Client: The target is GimC subunit beta from Archaea.

Target sequence: MEENNLEKLTLDYQKVEEQLQALSMQREQFTAQKDELSHAKEQIEGSSGKIYSSVGGAIVEATKEAALEDINEKSELTDMRLTMLKKQIDELKKREQELREKVMSMVNGQKGK

Starting antibody Fv, each chain numbered sequentially: VH: EVKLEESGGGLVQPGGSMKLSCAASGFSFDAFVIDWVRQSPEKGLEWVAEIIYLIDKTAIHYAESVKGRFTVSRDDSKSSVYLQMNSLRAEDTGIYYCSGFMLFYWGQGTLVTVSA VL: QVVLTQSPGIMSASPGEKVTITCSASSSVRSMYWFQQKPGTSPKLWIYSTSNLASGVPARFRGSGSGTSYSLTISRMEAEDAATYYCQQGTVTTITFGGGTKLEIK

Every structure and outcome here reflects a computer model's view of the interface, with nothing measured in a lab.

What does light-chain S31L + N52M do, in CDR-L1 and CDR-L2?

Consultant: Predicted binding is stronger, making this the current lead. L31 trades serine's hydrogen bond to target Q29 for packing against M25 and Q29. M52 rests on target Q21, giving up a hydrogen bond there and contact with M25. Nonpolar cover may suit this helix face, though neither change is tested alone.

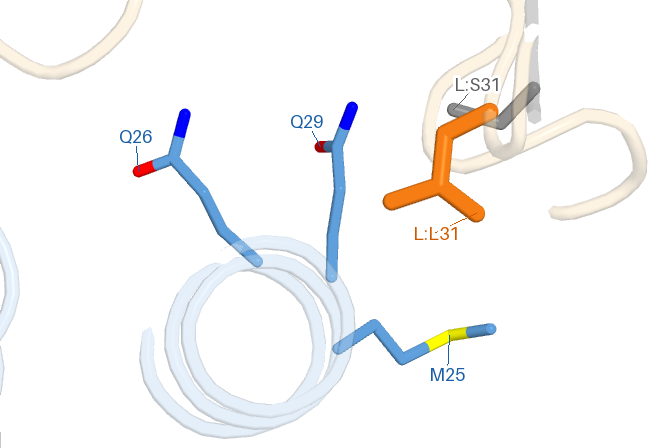
Light-chain S31L beside target M25, Q26 and Q29, with old side chains gray, new ones orange and target residues blue. These views use one predicted model apiece and draw its polar contacts as dashes; some don't hold up in repeat predictions, and the text doesn't count them.

Client: What about heavy-chain A59R in CDR-H2 + light-chain R30N?

Consultant: It underperforms the current lead in silico. R59 keeps alanine's contact with target M80, adding L77 and a salt bridge to E76, while N30 keeps target Q29 but loses A32. Shortening light-chain R30 may cost more than the bridge returns.

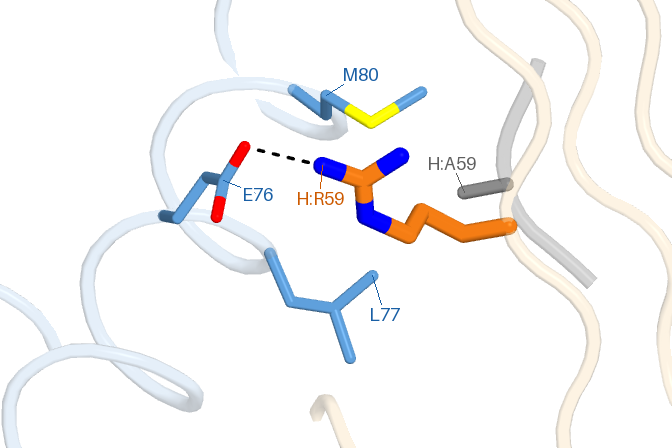
Heavy-chain A59R with target E76, L77 and M80.

Client: And heavy-chain T58L + F101Y + light-chain S55E?

Consultant: The calculation strongly disfavors it. In the current lead, heavy-chain F101 in CDR-H3 lies against target Q19, L23 and L92, T58 grazes M80, and light-chain S55 has a backbone hydrogen bond to E18. The variant cannot be placed reliably, so the cause is unclear.

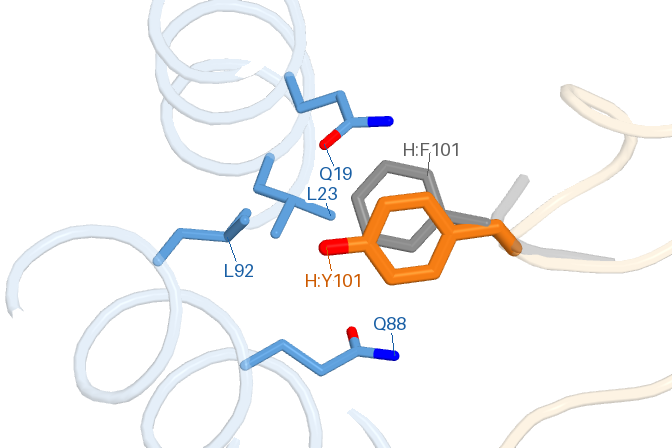
Heavy-chain F101Y, overlaid on the earlier pose, with target Q19, L23, Q88 and L92.

Client: Suppose the changes are heavy-chain I55D + F101Y?

Consultant: Predicted binding is weaker. Y101 only brushes target L23, Q88 and L92, perhaps because its hydroxyl fits poorly among the leucines. D55, like isoleucine, just skims target K87. Heavy-chain K57 also loses target M80, and light-chain M52 loses Q21.

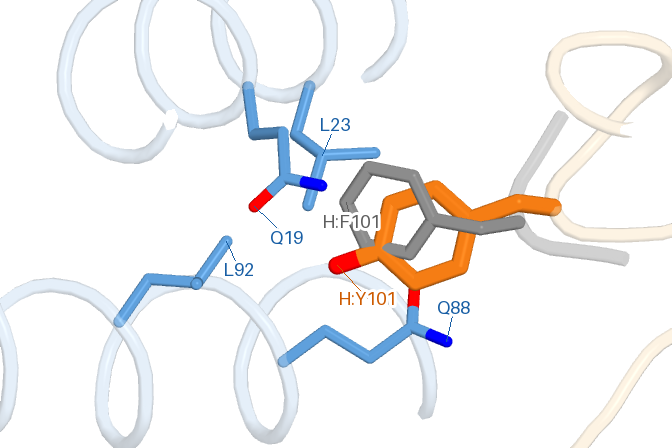
Heavy-chain F101Y with target Q19, L23, Q88 and L92.

Client: How does heavy-chain T58S + F101I + light-chain A54V fare?

Consultant: It underperforms badly in silico. The pose shifts, leaving I101 with only faint contact to target L23 and Q26, while S58 and V54 lose their slight contacts with M80 and E18. Heavy-chain Y105's hydrogen bond to target Q19 disappears too. Removing the ring may loosen an anchor.

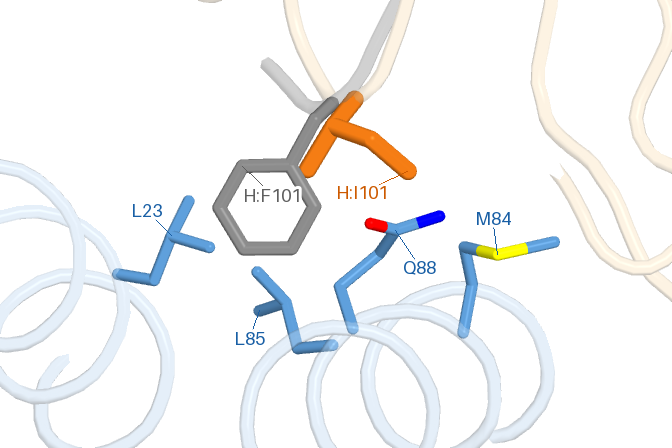
Heavy-chain F101I, with the old binder overlaid on the new pose, near target L23, M84, L85 and Q88.

Client: What of heavy-chain F32Y in CDR-H1 + light-chain V92L in CDR-L3?

Consultant: The calculation disfavors it. V92 nestles among target F30, Q33, L77, T78 and R81, whereas leucine reaches only K74 and T78, suggesting a niche sized for valine. Heavy-chain 32 grazes target M84 either way, and heavy-chain D30 gains a salt bridge to K87.

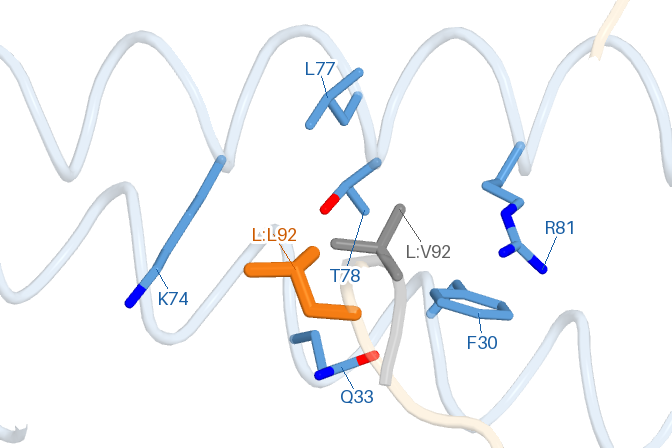
Light-chain V92L with target F30, Q33, K74, L77, T78 and R81.

Client: And heavy-chain A31W + light-chain S49I in CDR-L2?

Consultant: This is predicted to destabilize the complex greatly. W31 keeps alanine's contacts with target M84 and K87 and adds Q88 and E91. I49 stays on target M25, while light-chain M52 loses Q21. The contacts do not explain so large a drop.

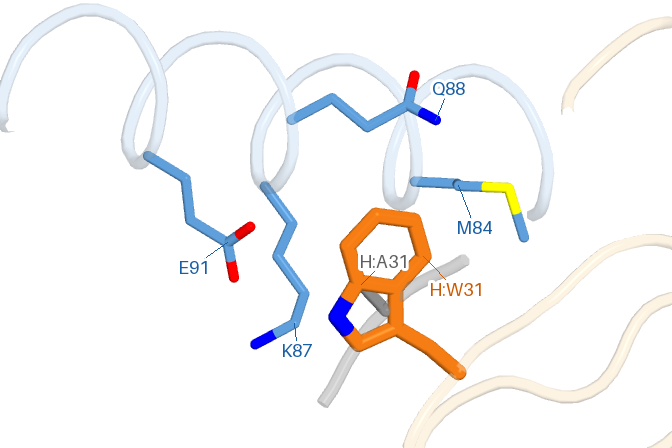
Heavy-chain A31W with target M84, K87, Q88 and E91.

Client: What happens with heavy-chain Y105Q + light-chain S49F?

Consultant: Predicted binding is much weaker. Q105 loses tyrosine's hydrogen bond to target Q19. F49 adds target A22 to M25, but light-chain R30, L31 and M52 lose Q29, M25 and Q21 respectively. The new ring may crowd its neighbors off the helix.

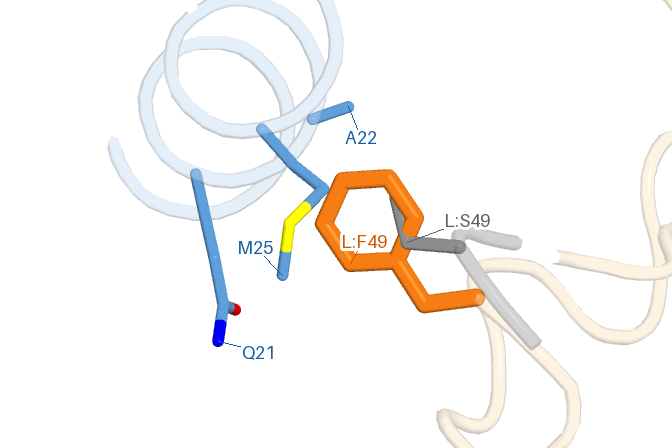
Light-chain S49F with target Q21, A22 and M25.

Client: How about heavy-chain S28Y + A31M + F101K?

Consultant: It is heavily disfavored by the calculation. No dependable pose emerges to compare with A31's packing on target M84 and K87, or F101's on Q19, L23 and L92; S28 has no stable contact to lose. A charge beside those leucines is one plausible problem.

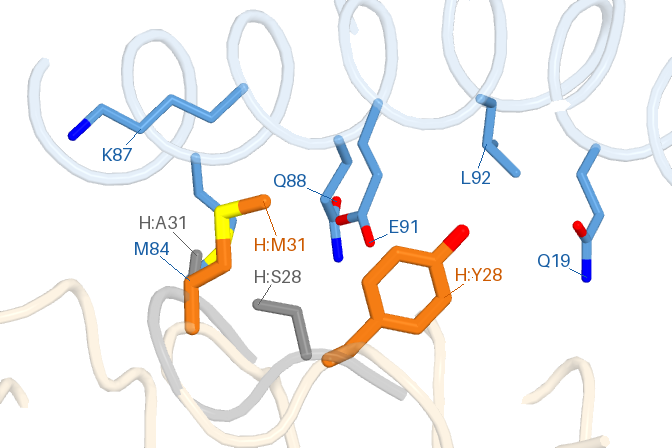
Heavy-chain A31M and S28Y with target Q19, M84, K87, Q88, E91 and L92.

Client: And heavy-chain S28T + Y53F + light-chain T91L?

Consultant: In silico, it underperforms by a wide margin. T28 stays clear of the target, and F53 loses a glancing contact with M84. Where threonine skims target F30 and Q33, L91 packs against Q29 and F30 and makes a backbone hydrogen bond to R81. However, light-chain G90 loses its backbone bond to Q29 and V92 loses Q33, so leucine may disturb the loop.

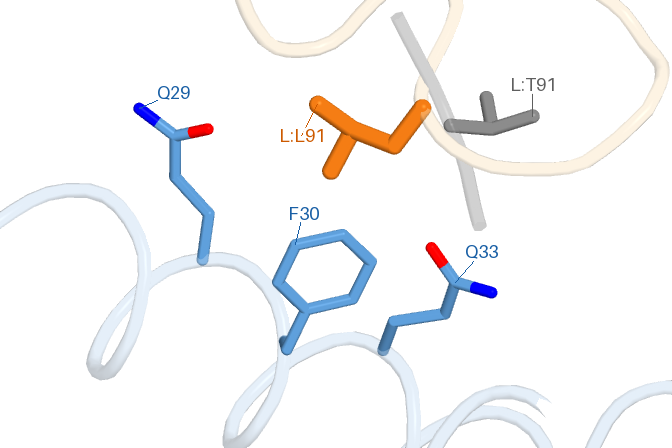
Light-chain T91L with target Q29, F30 and Q33.

Client: What does heavy-chain F32Y + F101I give?

Consultant: Weaker predicted binding. Y32 still just brushes target M84, while I101 keeps none of phenylalanine's contacts with Q19, L23 and L92. Being hydrophobic seems insufficient here without the ring's reach.

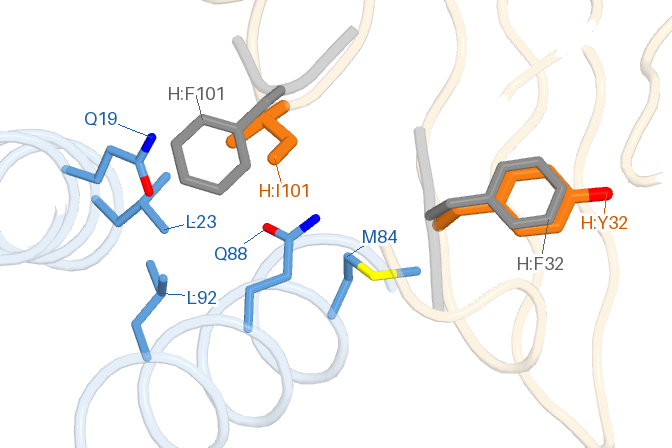
Heavy-chain F101I and F32Y with target Q19, L23, M84, Q88 and L92.

Client: What about heavy-chain L54F + A59P, both in CDR-H2?

Consultant: The pair is predicted to destabilize the complex severely. F54 retains target M80, T83 and M84, and P59 retains M80. Yet heavy-chain I52 loses M80 and R81, even as K57 gains a salt bridge to target E76. The ring or the rigid proline may distort the loop.

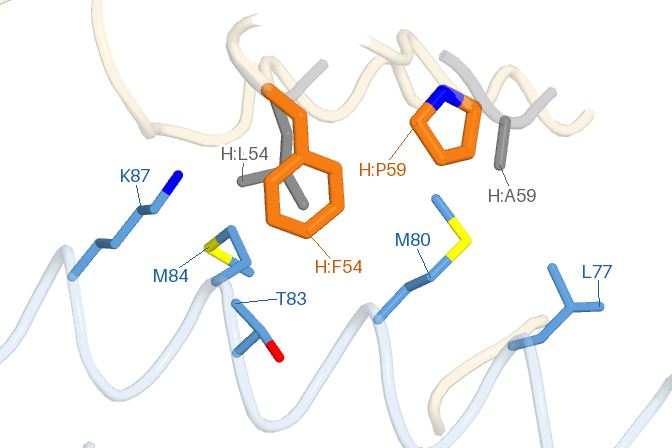
Heavy-chain L54F and A59P with target L77, M80, T83, M84 and K87.

Client: And heavy-chain Y53H + L54M + light-chain R30K?

Consultant: It is disfavored by the calculation. H53 and M54 preserve the old contacts around target M84, and heavy-chain K57 again bridges to E76. K30 holds target Q29 but loses A32, and light-chain V92 loses Q33. Positive charge alone may not replace arginine's reach.

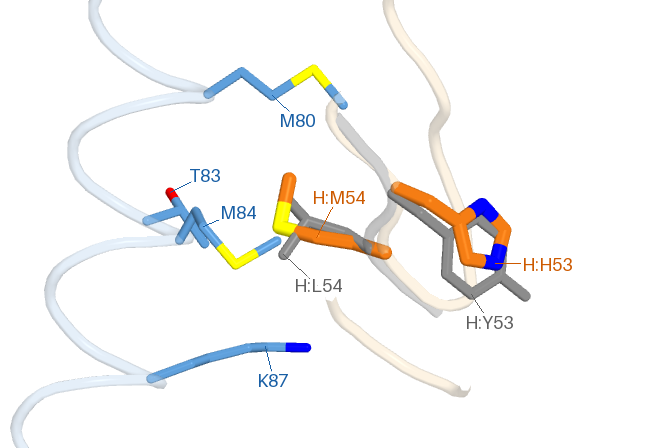
Heavy-chain L54M and Y53H with target M80, T83, M84 and K87.

Client: How does heavy-chain L54H + light-chain S49D + T93S compare?

Consultant: Predicted binding is weaker. H54 keeps target T83 but loses M80 and M84, probably because a polar ring suits methionines poorly. D49 remains on target M25, and S93 loses faint contacts with K74 and L77.

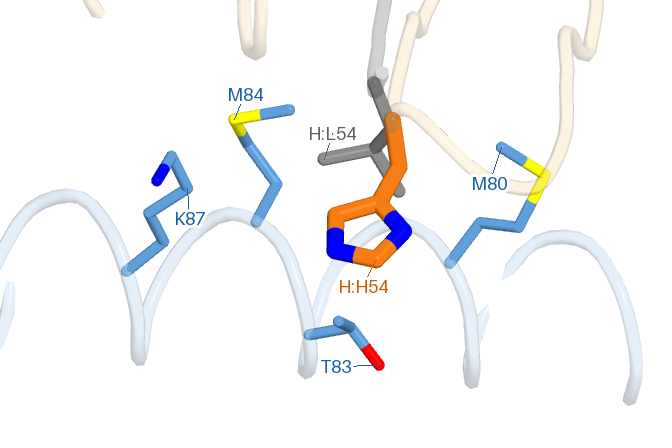
Heavy-chain L54H with target M80, T83, M84 and K87.

Client: What of heavy-chain T58I + light-chain R30S + L31F?

Consultant: This variant underperforms in silico. I58 still grazes target M80, and F31 covers M25 and Q29 as leucine does. S30 loses target A32 and hardly reaches Q29, again suggesting that arginine's length matters.

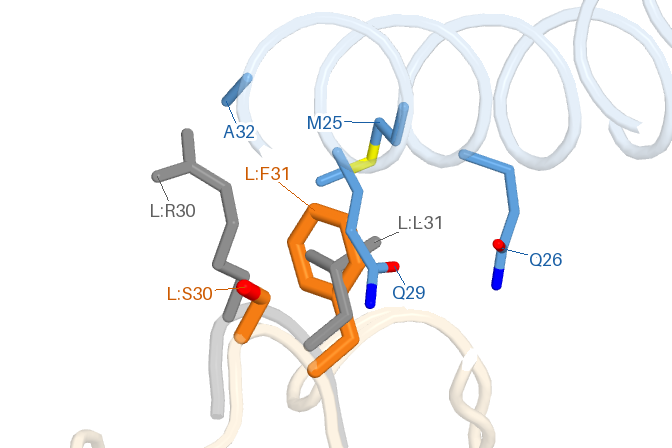
Light-chain L31F and R30S with target M25, Q26, Q29 and A32.

Client: And heavy-chain F32Y + V33S + light-chain A54V?

Consultant: The calculation favors it, and it becomes the current lead. Y32 now skims target Q88 as well as M84, S33 keeps valine's contact with M84, and V54 remains at the fringe of E18. These small differences do not explain the gain. F32Y and A54V also appear in disfavored variants, but V33S is never isolated.

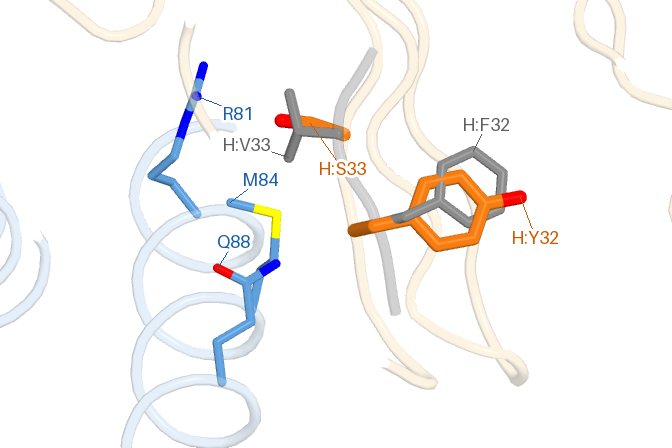
Heavy-chain V33S and F32Y with target R81, M84 and Q88.

Client: What does heavy-chain A59V + light-chain G90Y do?

Consultant: It is predicted to stabilize the complex and takes over as the current lead. The pose shifts: heavy-chain 59 moves from target M80 to L77, and Y90 packs against Q29 in place of glycine's backbone hydrogen bond. Heavy-chain E1 gains a salt bridge to target K15 and V2 meets Q19, while A31 loses K87 and both S33 and I52 lose M84. The gain may come from this overall reseating.

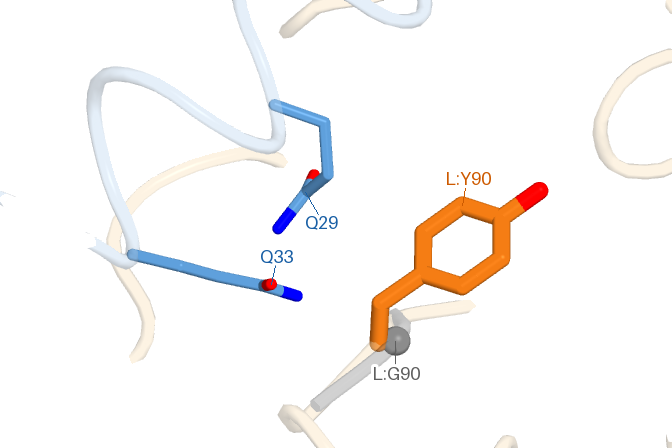
Light-chain G90Y, with the old binder overlaid on the new pose, near target Q29 and Q33.

Client: And light-chain Y33N + Y90E?

Consultant: Predicted binding is far weaker, with a different pose. N33 loses tyrosine's packing on target M25 and Q29 and its hydrogen bond to Q29. E90 leaves Q29 for a hydrogen bond to target Q26. The rings probably help seat the light chain, which smaller polar groups may fail to do.

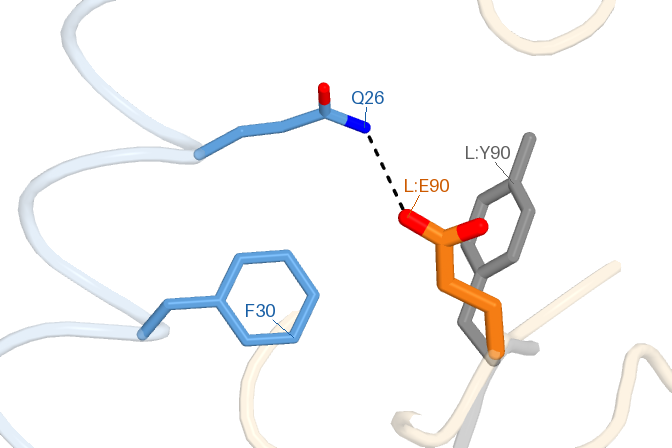
Light-chain Y90E, with the old binder overlaid on the new pose, near target Q26 and F30.

Client: Which design comes out best overall?

Consultant: The one carrying heavy-chain F32Y + V33S + A59V and light-chain S31L + N52M + A54V + G90Y. Its predicted binding is much stronger than the starting design's, and its interface is modelled with confidence.

Final sequence: VH: EVKLEESGGGLVQPGGSMKLSCAASGFSFDAYSIDWVRQSPEKGLEWVAEIIYLIDKTVIHYAESVKGRFTVSRDDSKSSVYLQMNSLRAEDTGIYYCSGFMLFYWGQGTLVTVSA VL: QVVLTQSPGIMSASPGEKVTITCSASSSVRLMYWFQQKPGTSPKLWIYSTSMLVSGVPARFRGSGSGTSYSLTISRMEAEDAATYYCQQYTVTTITFGGGTKLEIK

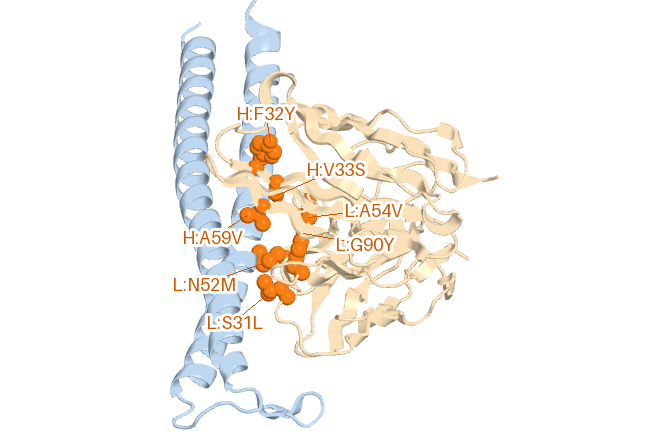
The final complex, with the target pale blue, the binder pale orange and side chains that differ from the start as orange spheres.

Client: What does this target want from a binder?

Consultant: The predictions favor nonpolar and aromatic cover along its helices, edged with hydrogen bonds. Heavy-chain F101, M102, F104 and Y105 cover the target from E18 to F30, with phenylalanine preferred beside L23. Heavy-chain I52, L54, I55 and V59 supply aliphatic packing across target L77, M80, R81 and M84, while the small S33 hydrogen-bonds to R81.

On the light chain, the predictions favor L31 and the rings of Y33 and Y90 around target Q29, Y48 bonding to Q21, a small polar S49 by E28, a long R30 reaching A32, and a compact V92 by Q33 and K74.

Changes to avoid, judging only from combined variants, are replacing heavy-chain F101 or L54, enlarging heavy-chain A31 or light-chain S49, T91 or V92, shortening light-chain R30, and removing the contacting tyrosines. An added contact or salt bridge often fails to improve predicted binding when contacts elsewhere are lost.